The surface covered by this binder lay along an exposed β-strand of a bacterial DUF111 family protein, where backbone groups and hydrophobic side chains sat beside a patch of charged residues. The binder was an 88-residue miniprotein. All structures and verdicts on binding here were predicted, and none was measured.

The target sequence: MEKEARIILAQVDHVSGEILGFAIERMMELGAHNVQLIPAITKKNRPGNIILIDTDDGHEEEIANFLARELRISGYHRIQTSHVFQKVTFVEKTIHLSLNGKSKSLLCRFKIIGDPSAPLSIDVEHDFLVEVQKIASDISGACVSLEVLRNRIESSFNSSCDEMTVEI

The starting binder: GVLERRATVELDDYNLDEDELYDIASEVAREEAADALGVDIDDFNENASVEAVLDYNYPDTVTFTLTFTYGGEIVIVTVDLDYNGAFR

The predicted pose of the binder on its target:
Amino acid sequence: MEKEARIILAQVDHVSGEILGFAIERMMELGAHNVQLIPAITKKNRPGNIILIDTDDGHEEEIANFLARELRISGYHRIQTSHVFQKVTFVEKTIHLSLNGKSKSLLCRFKIIGDPSAPLSIDVEHDFLVEVQKIASDISGACVSLEVLRNRIESSFNSSCDEMTVEI
Amino acid sequence: GVLERRATVELDDYNLDEDELYDIASEVAREEAADALGVDIDDFNENASVEAVLDYNYPDTVTFTLTFTYGGEIVIVTVDLDYNGAFR
């Protein structure tokens, strides 16, 4: 999926970190969607910052005026571009945790990058894995690493099933 | 059949990740869906299945389209999360 985007690229080497912090906050208030400072070595080996500002046609003029007024930046590069992103789907499925002949059912939220039937990646929240780890410890007295649990649970995902059984 | 609802949420924090955004959208959407079906929210939350698709309305809005299935009924709730409220 793809949407139009605009980036303002500016350079500053004469402004203190305190003023740069103020500038970030103010540009967000003026309608920037993100403001990033990148430390850089500029011409003549001078330290400075590159300022990247995600914005749009509707807010650029106000941001440009701010750059000139407060940061004494008279010019910048306008980069017309696009934001490219993958489809993201959240799906909740019941997982039946199985360990030592005991079972416990939990509702698991999967974050899917790509189509749920053909996912590019599958992710389960950290806090859910911590809960599963506690359940496993309560049943067996042994501690299974979060990474092992993540792999087992995420690999169990089946878009065609409402419920899945996971051996832990 | 299919019921449709729409809601807008003004955000007060621009540092929310996609999981936090989903939590906000899902809470609002579940209330809208349960209301649309005339069912108790706790019963809805226990028995509904959900699929939610995230879309970026770059630069300042994130949209979730949540499809709930409850007892053979389908409710689609669109939730717009608007950063402009957080930064204005």
């Amino acid at each position: 999926m793809e949407k139009e985007a605009r980036i303002i690229l500016a350079q500053v080497d004469h402004v203190s970190g305190e003023i740069l912090g103020f500038a970030i906050e103010r540009m967000m208030e003026l309608g920037a969607h993100n403001v990033q400072l990148i430390p850089a070595i500029t011409k003549k080996n001078r330290p400075g910052n590159i300022i990247l500002i995600d914005t749009d046609d509707g807010h650029e003029e106000e941001i440009a005026n701010f750059l000139a007024r407060e940061l004494r930046i008279s010019g910048y590069h306008r980069i017309q571009t696009s934001h490219v992103f993958q489809k993201v789907t959240f799906v909740e499925k019941t997982i039946h945790l199985s360990l030592n002949g005991k079972s416990k059912s939990l509702l698991c939220r999967f974050k899917i990058i790509g189509d749920p039937s053909a996912p590019l990646s599958i992710d389960v929240e950290h806090d859910f894995l911590v809960e599963v780890q506690k359940i496993a410890s309560d049943i067996s007295g042994a501690c299974v690493s979060l990474e092992v649990l993540r792999n087992r649970i995420e690999s169990s995902f089946n878009s065609s099933c409402d419920e899945m059984t996971v051996e832990i | 059949g299919v019921l449709e609802r729409r809601a807008t949420v003004e955000l007060d924090d621009y540092n929310l990740d996609e999981d936090e955004l989903y939590d906000i959208a899902s809470e609002v959407a579940r209330e809208e869906a349960a209301d649309a079906l005339g069912v108790d929210i706790d019963d809805f939350n226990e028995n509904a299945s959900v699929e939610a698709v995230l879309d970026y309305n770059y630069p300042d809005t994130v949209t979730f389209t949540l499809t709930f299935t409850y007892g053979g009924e389908i409710v689609i709730v669109t939730v717009d999360l608007d950063y402009n409220g957080a930064f204005r």

At the outset, the binder's second strand paired with the target's backbone at V88 and F90, while its first helix faced target E92, R109 and K111. Each variant was compared with the parent sequence, meaning the best design up to that point.

## Variant 1

D19E with D55N ranked about level with the parent sequence. In the first helix, the longer acid at position 19 traded a salt bridge with target R109 for one with K111. In the second strand, neutralizing position 55 removed a salt bridge with target K3. Neither original pairing seemed indispensable.

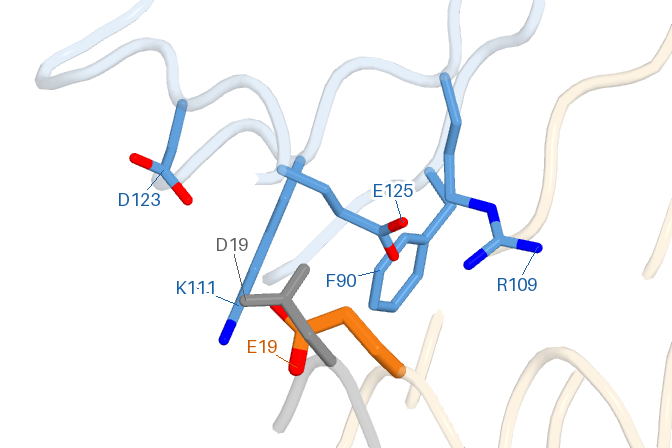
Binder mutation D19E, with the old side chain gray, the new one orange, and target F90, R109, K111, D123 and E125 blue. In every panel, a dashed line is a polar contact in that particular model; the discussion ignores those that don't recur across predictions.

## Variant 2

The single mutation E51D ranked worse. Glutamate on the binder's second strand had rested against target T89, whereas aspartate only grazed target F90 and V91. Since the charge was unchanged, the shorter reach was the likely cost.

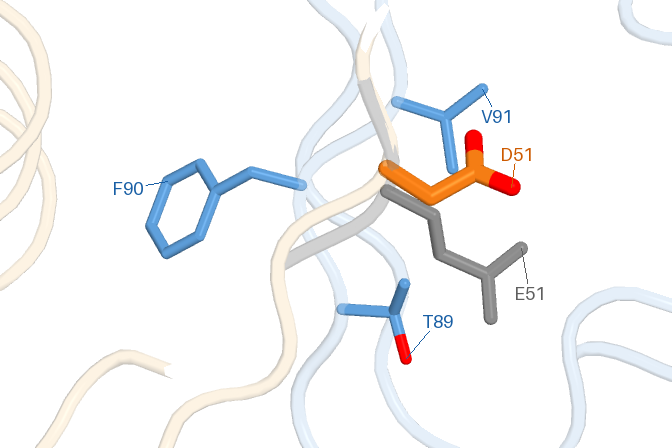
E51D beside target T89, F90 and V91.

## Variant 3

Swapping two neighbours, A52V and V53A, ranked far worse. Binder A52 had formed a backbone hydrogen bond with target F90, and binder V53 had leaned on target K87. The variant could not be placed reliably. A branched side chain at 52 may have crowded the paired strands, although trimming position 53 could also have mattered.

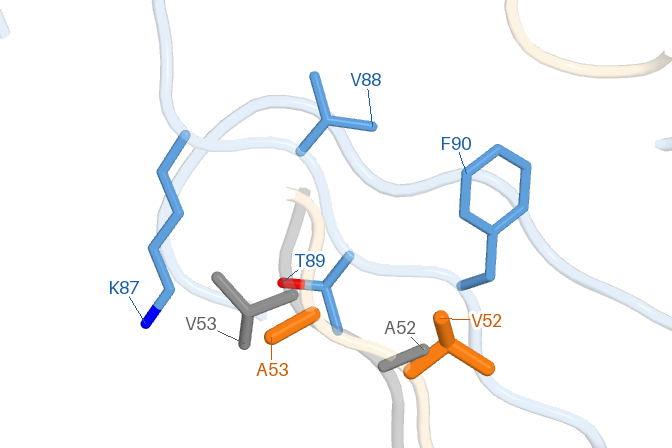
A52V and V53A along target K87, V88, T89 and F90.

## Variant 4

E51W together with F87R ranked better. Where glutamate had met target T89, tryptophan spread across target T89, V91, P116 and S159. In a binder loop, the new arginine settled against target G31, replacing a phenylalanine that had only brushed target E29. The broad indole ring plausibly buried more surface, but neither mutation was tested alone. Both entered the parent sequence.

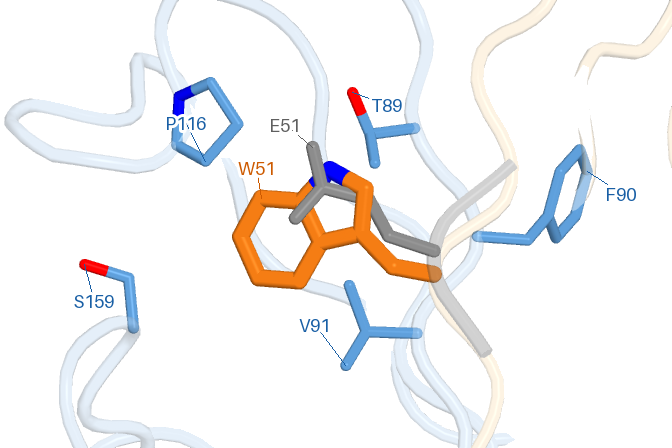
E51W with target T89, F90, V91, P116 and S159.

## Variant 5

Combining Y14W, Y22E, R30P and N57G gave a far worse ranking, and no dependable complex emerged. In the parent, binder Y14 had touched target M28, and binder N57 had skimmed target K3. From the first helix, Y22 had lain against target F90, E92 and R109, while R30 formed a salt bridge with target E92. Glutamate at 22 might have repelled that same acid, and proline might have disrupted the helix.

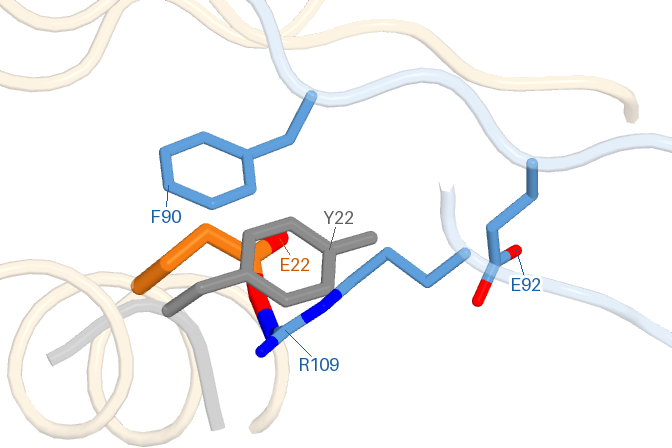
Y22E near target F90, E92 and R109.

## Variant 6

The set Y22I, A52Y, L54F and F64M ranked far worse, leaving the binder's position uncertain. Binder Y22, A52 and third-strand F64 had all converged on target F90, with binder L54 pairing alongside at target V88. Reshaping so much of this cluster probably spoiled its fit, though no single mutation could be blamed.

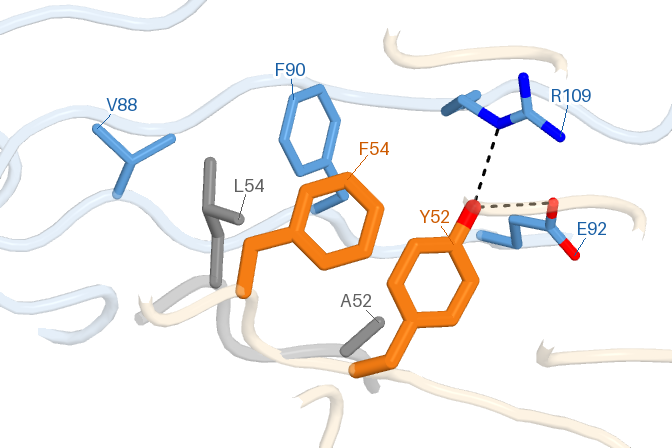
A52Y and L54F with target V88, F90, E92 and R109.

## Variant 7

With D13L, E18Q, A48M and S49A, the design ranked better. At helix position 18, a salt bridge to target K111 became a hydrogen bond, which glutamine's neutral amide can supply at a similar reach. Alanine at strand position 49 nestled against target K93, where serine had only grazed target E92. In the binder's loops, position 13 still had no lasting contact and position 48 still just reached target L107. These modest changes did not reveal which mutation helped, and all four were carried forward.

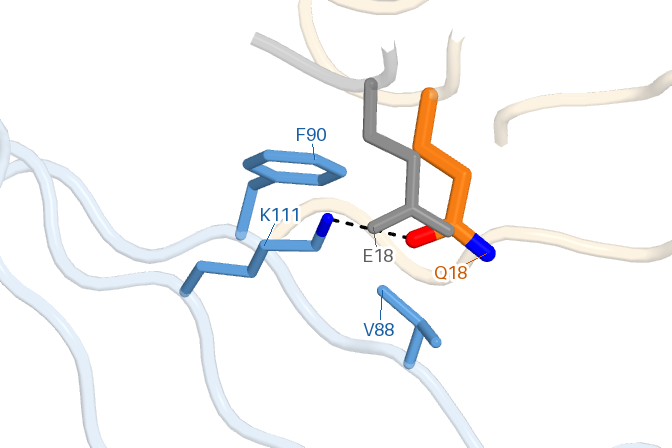
E18Q beside target V88, F90 and K111.

## Variant 8

L54M left the ranking essentially unchanged. Like leucine, methionine lay against target V88 and kept the backbone hydrogen bond to it. This strand position apparently tolerated another hydrophobic side chain of similar size. The parent sequence kept leucine.

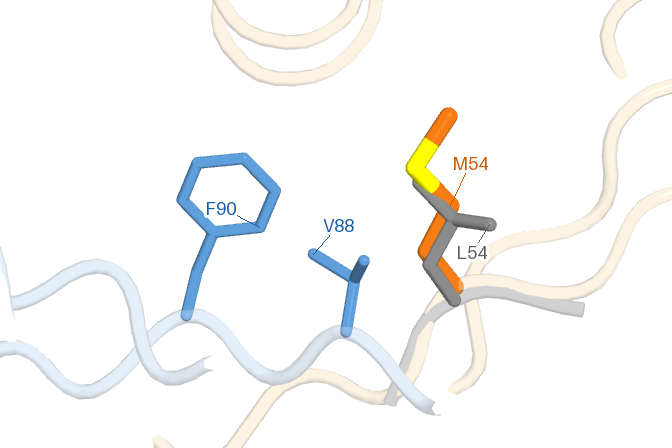
L54M next to target V88 and F90.

## Variant 9

On its own, Y22P ranked far worse, with no trustworthy arrangement of the two chains. Tyrosine had covered target F90, E92 and R109 and hydrogen-bonded to E92. Proline offers neither an aromatic ring nor a hydroxyl and tends to break helices, so both lost contacts and a distorted backbone were plausible causes.

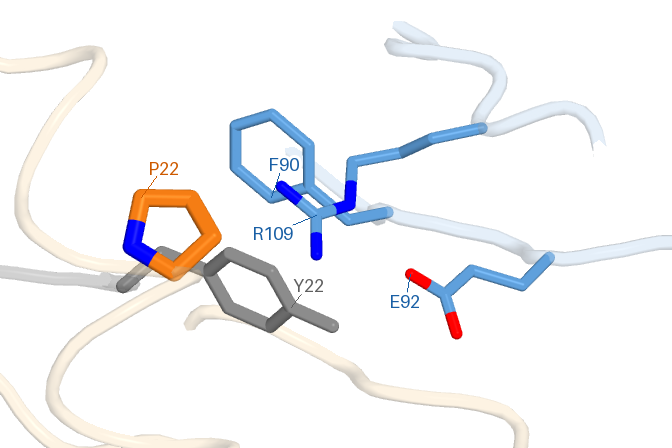
Y22P with target F90, E92 and R109.

## Variant 10

N15K, W51L, Y83T and R88L together ranked about the same as the parent sequence and were not kept. Leucine at 51 held on to target T89 and V91 but gave up P116, F157 and S159. Binder position 15 lost target M28, position 83 lost its faint contacts, and position 88 began to brush target E29. Covering target T89 and V91 may have been most of what position 51 needed to do.

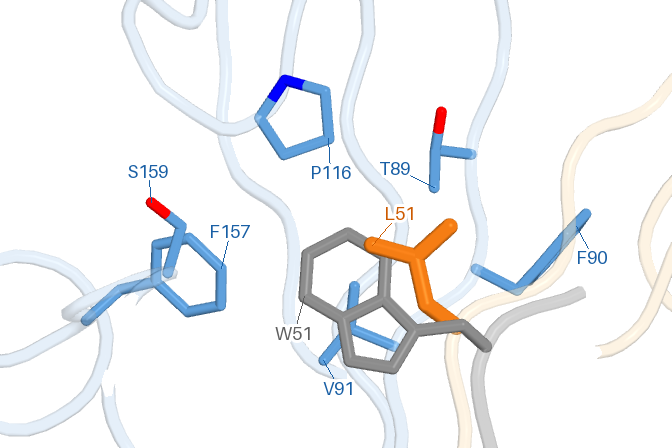
W51L among target T89, V91, P116, F157 and S159.

## Variant 11

The lone mutation Y22H ranked far worse. Histidine still met target F90 and R109, and even hydrogen-bonded to R109, but it lost both the packing and the hydrogen bond with target E92. Binder Q18 and W51 also shed some packing. An aromatic ring was evidently not enough, which suggested that tyrosine's size and hydroxyl mattered.

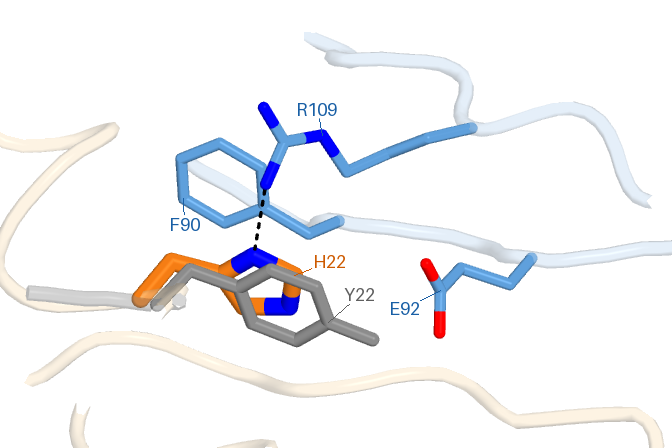
Y22H beside target F90, E92 and R109.

## Variant 12

A far worse ranking followed N45H, L54E, Y56E and Y83W. The binder shifted on the target, and position 54 lost its backbone hydrogen bond with target V88. Position 56 left target F85 for V88 and a salt bridge with K111, while binder positions 45 and 83 lost their light contacts. Placing two acids where the strand had met hydrophobic side chains probably unsettled the pairing.

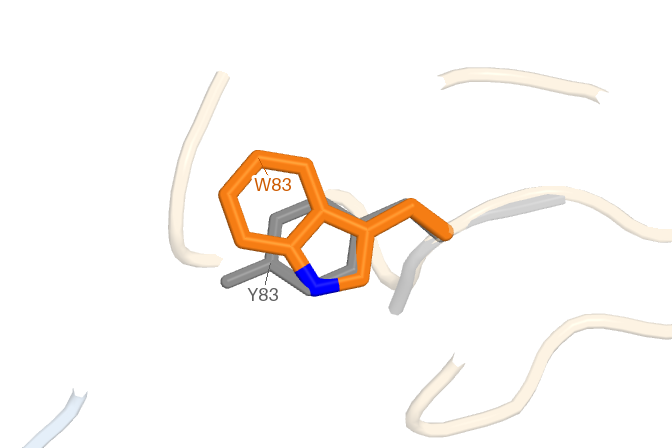
Y83W, with the old binder laid onto the new pose and no target residue close enough to draw.

## Variant 13

The variant carrying Y14N, D19I, D23Y and R30N ranked far worse. Binder D19 and D23 had formed salt bridges with target K111 and R109, respectively. Isoleucine now touched target F90, and tyrosine lay on target R109 while hydrogen-bonding to E125. Position 14 moved from target H33 to the backbone of A32, and position 30 lost its slight touch on target E92. The new contacts may not have compensated for removing both acids opposite a basic patch.

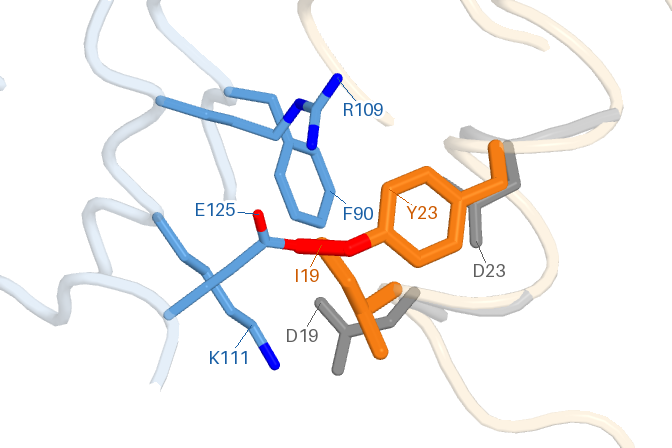
D19I and D23Y facing target F90, R109, K111 and E125.

## Variant 14

Y14N, A52I, V53Q and Y83V ranked far worse as a group and yielded no credible docking. Binder Y14 had rested on target H33 and binder A52 on target F90, whereas binder V53 and Y83 had made only glancing contacts. Crowding at 52 was again a reasonable suspect, though not an isolated one.

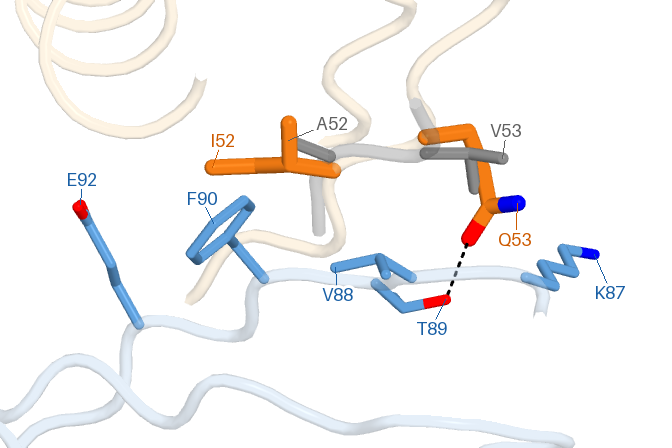
A52I and V53Q along target K87, V88, T89, F90 and E92.

## Variant 15

Tested alone, D19E made no real difference to the ranking. Glutamate preserved the salt bridge with target K111 and added packing against target F90 and K111. Either acid seemed to serve here, and aspartate stayed.

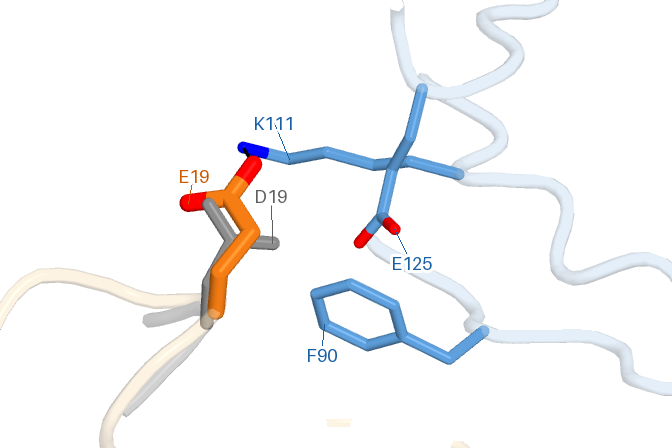
D19E near target F90, K111 and E125.

## Variant 16

S26V ranked better and joined the parent sequence. Serine in the first helix had made no steady contact, and valine only just reached target E92 and R109. Elsewhere, binder R88 gained contact with target G58. The contacts did little to explain the gain; perhaps the nonpolar side chain steadied the helix against the rest of the binder.

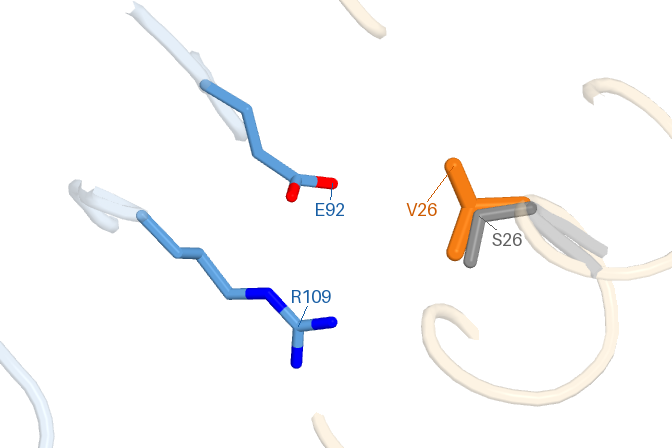
S26V beside target E92 and R109.

## Variant 17

Pairing A52Y with D60T ranked far worse, and the complex could no longer be modelled with confidence. Binder D60, in a loop, had sat near target D56, so removing its charge might have eased repulsion. The likelier problem was a bulky tyrosine where binder A52 had paired closely with target F90.

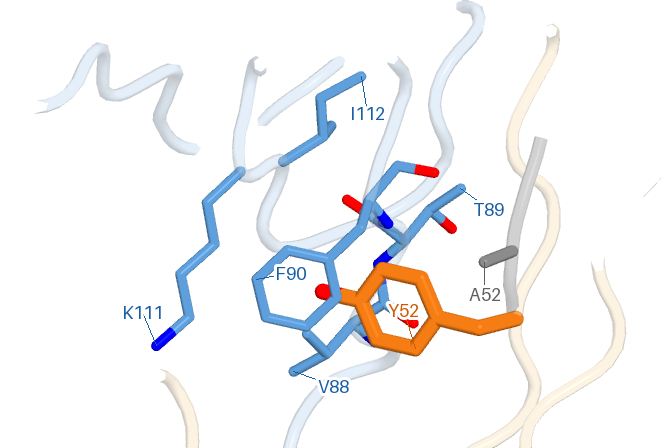
A52Y, with the variant laid onto the earlier design's pose, near target V88, T89, F90, K111 and I112.

## Variant 18

Y14F, D19T, Y58I and R88N ranked worse. Without its hydroxyl, the ring at 14 lost a hydrogen bond to target H33 and moved to M28 and E29. Threonine at 19 gave up the salt bridge with target K111. In the binder's loops, position 58 kept target H33 but lost K3, and position 88 let go of target G58. Several small losses may have added up.

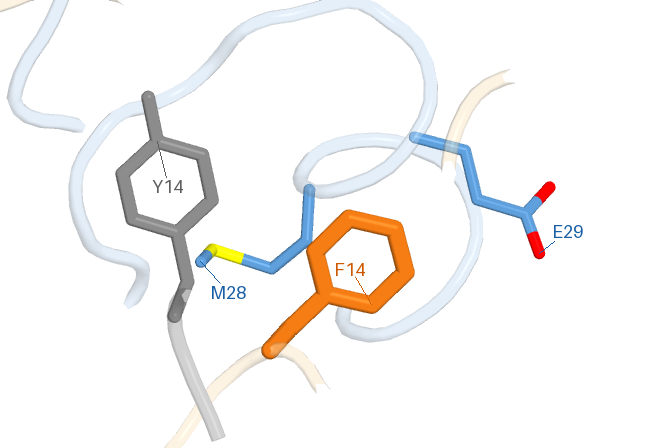
Y14F, with the old binder laid onto the new pose, near target M28 and E29.

## The resulting design

The best design was variant 16, which ranked far better than the start and had a confidently predicted interface. It carried D13L, E18Q, S26V, A48M, S49A, E51W and F87R.

Its sequence: GVLERRATVELDLYNLDQDELYDIAVEVAREEAADALGVDIDDFNENMAVWAVLDYNYPDTVTFTLTFTYGGEIVIVTVDLDYNGARR

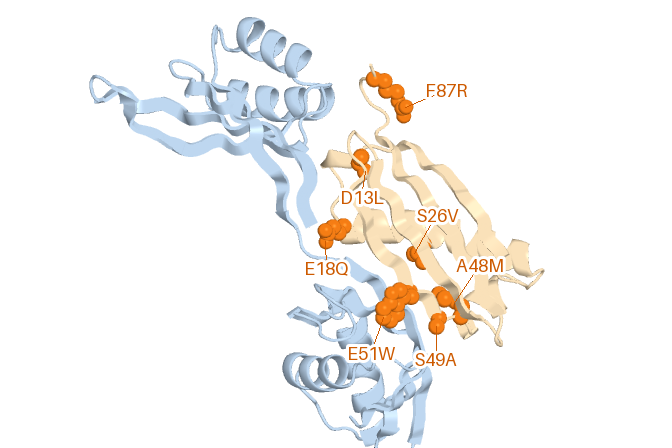
The whole final complex, with the target pale blue, the binder pale orange, and side chains that differ from the start as orange spheres.

For this target, the predictions favored a binder strand whose V50, A52 and L54 paired with the backbone of target E92, F90 and V88. Along that strand they favored alanine at 52, a hydrophobic side chain such as tryptophan or leucine at 51, and leucine or methionine at 54, with Y56 resting on target F85.

On the binder's helix, they favored tyrosine at 22, spanning target F90, E92 and R109, and valine over serine at 26. Less directly, they supported acids at 19 and 23 opposite target K111 and R109, glutamine at 18, and a loop tyrosine at 14 beside target H33.

The clearest changes to avoid were replacing binder Y22 and shortening position 51 to aspartate. Combined mutations also argued against enlarging position 52, putting acids at 54 and 56, and stripping the helix of its salt bridges.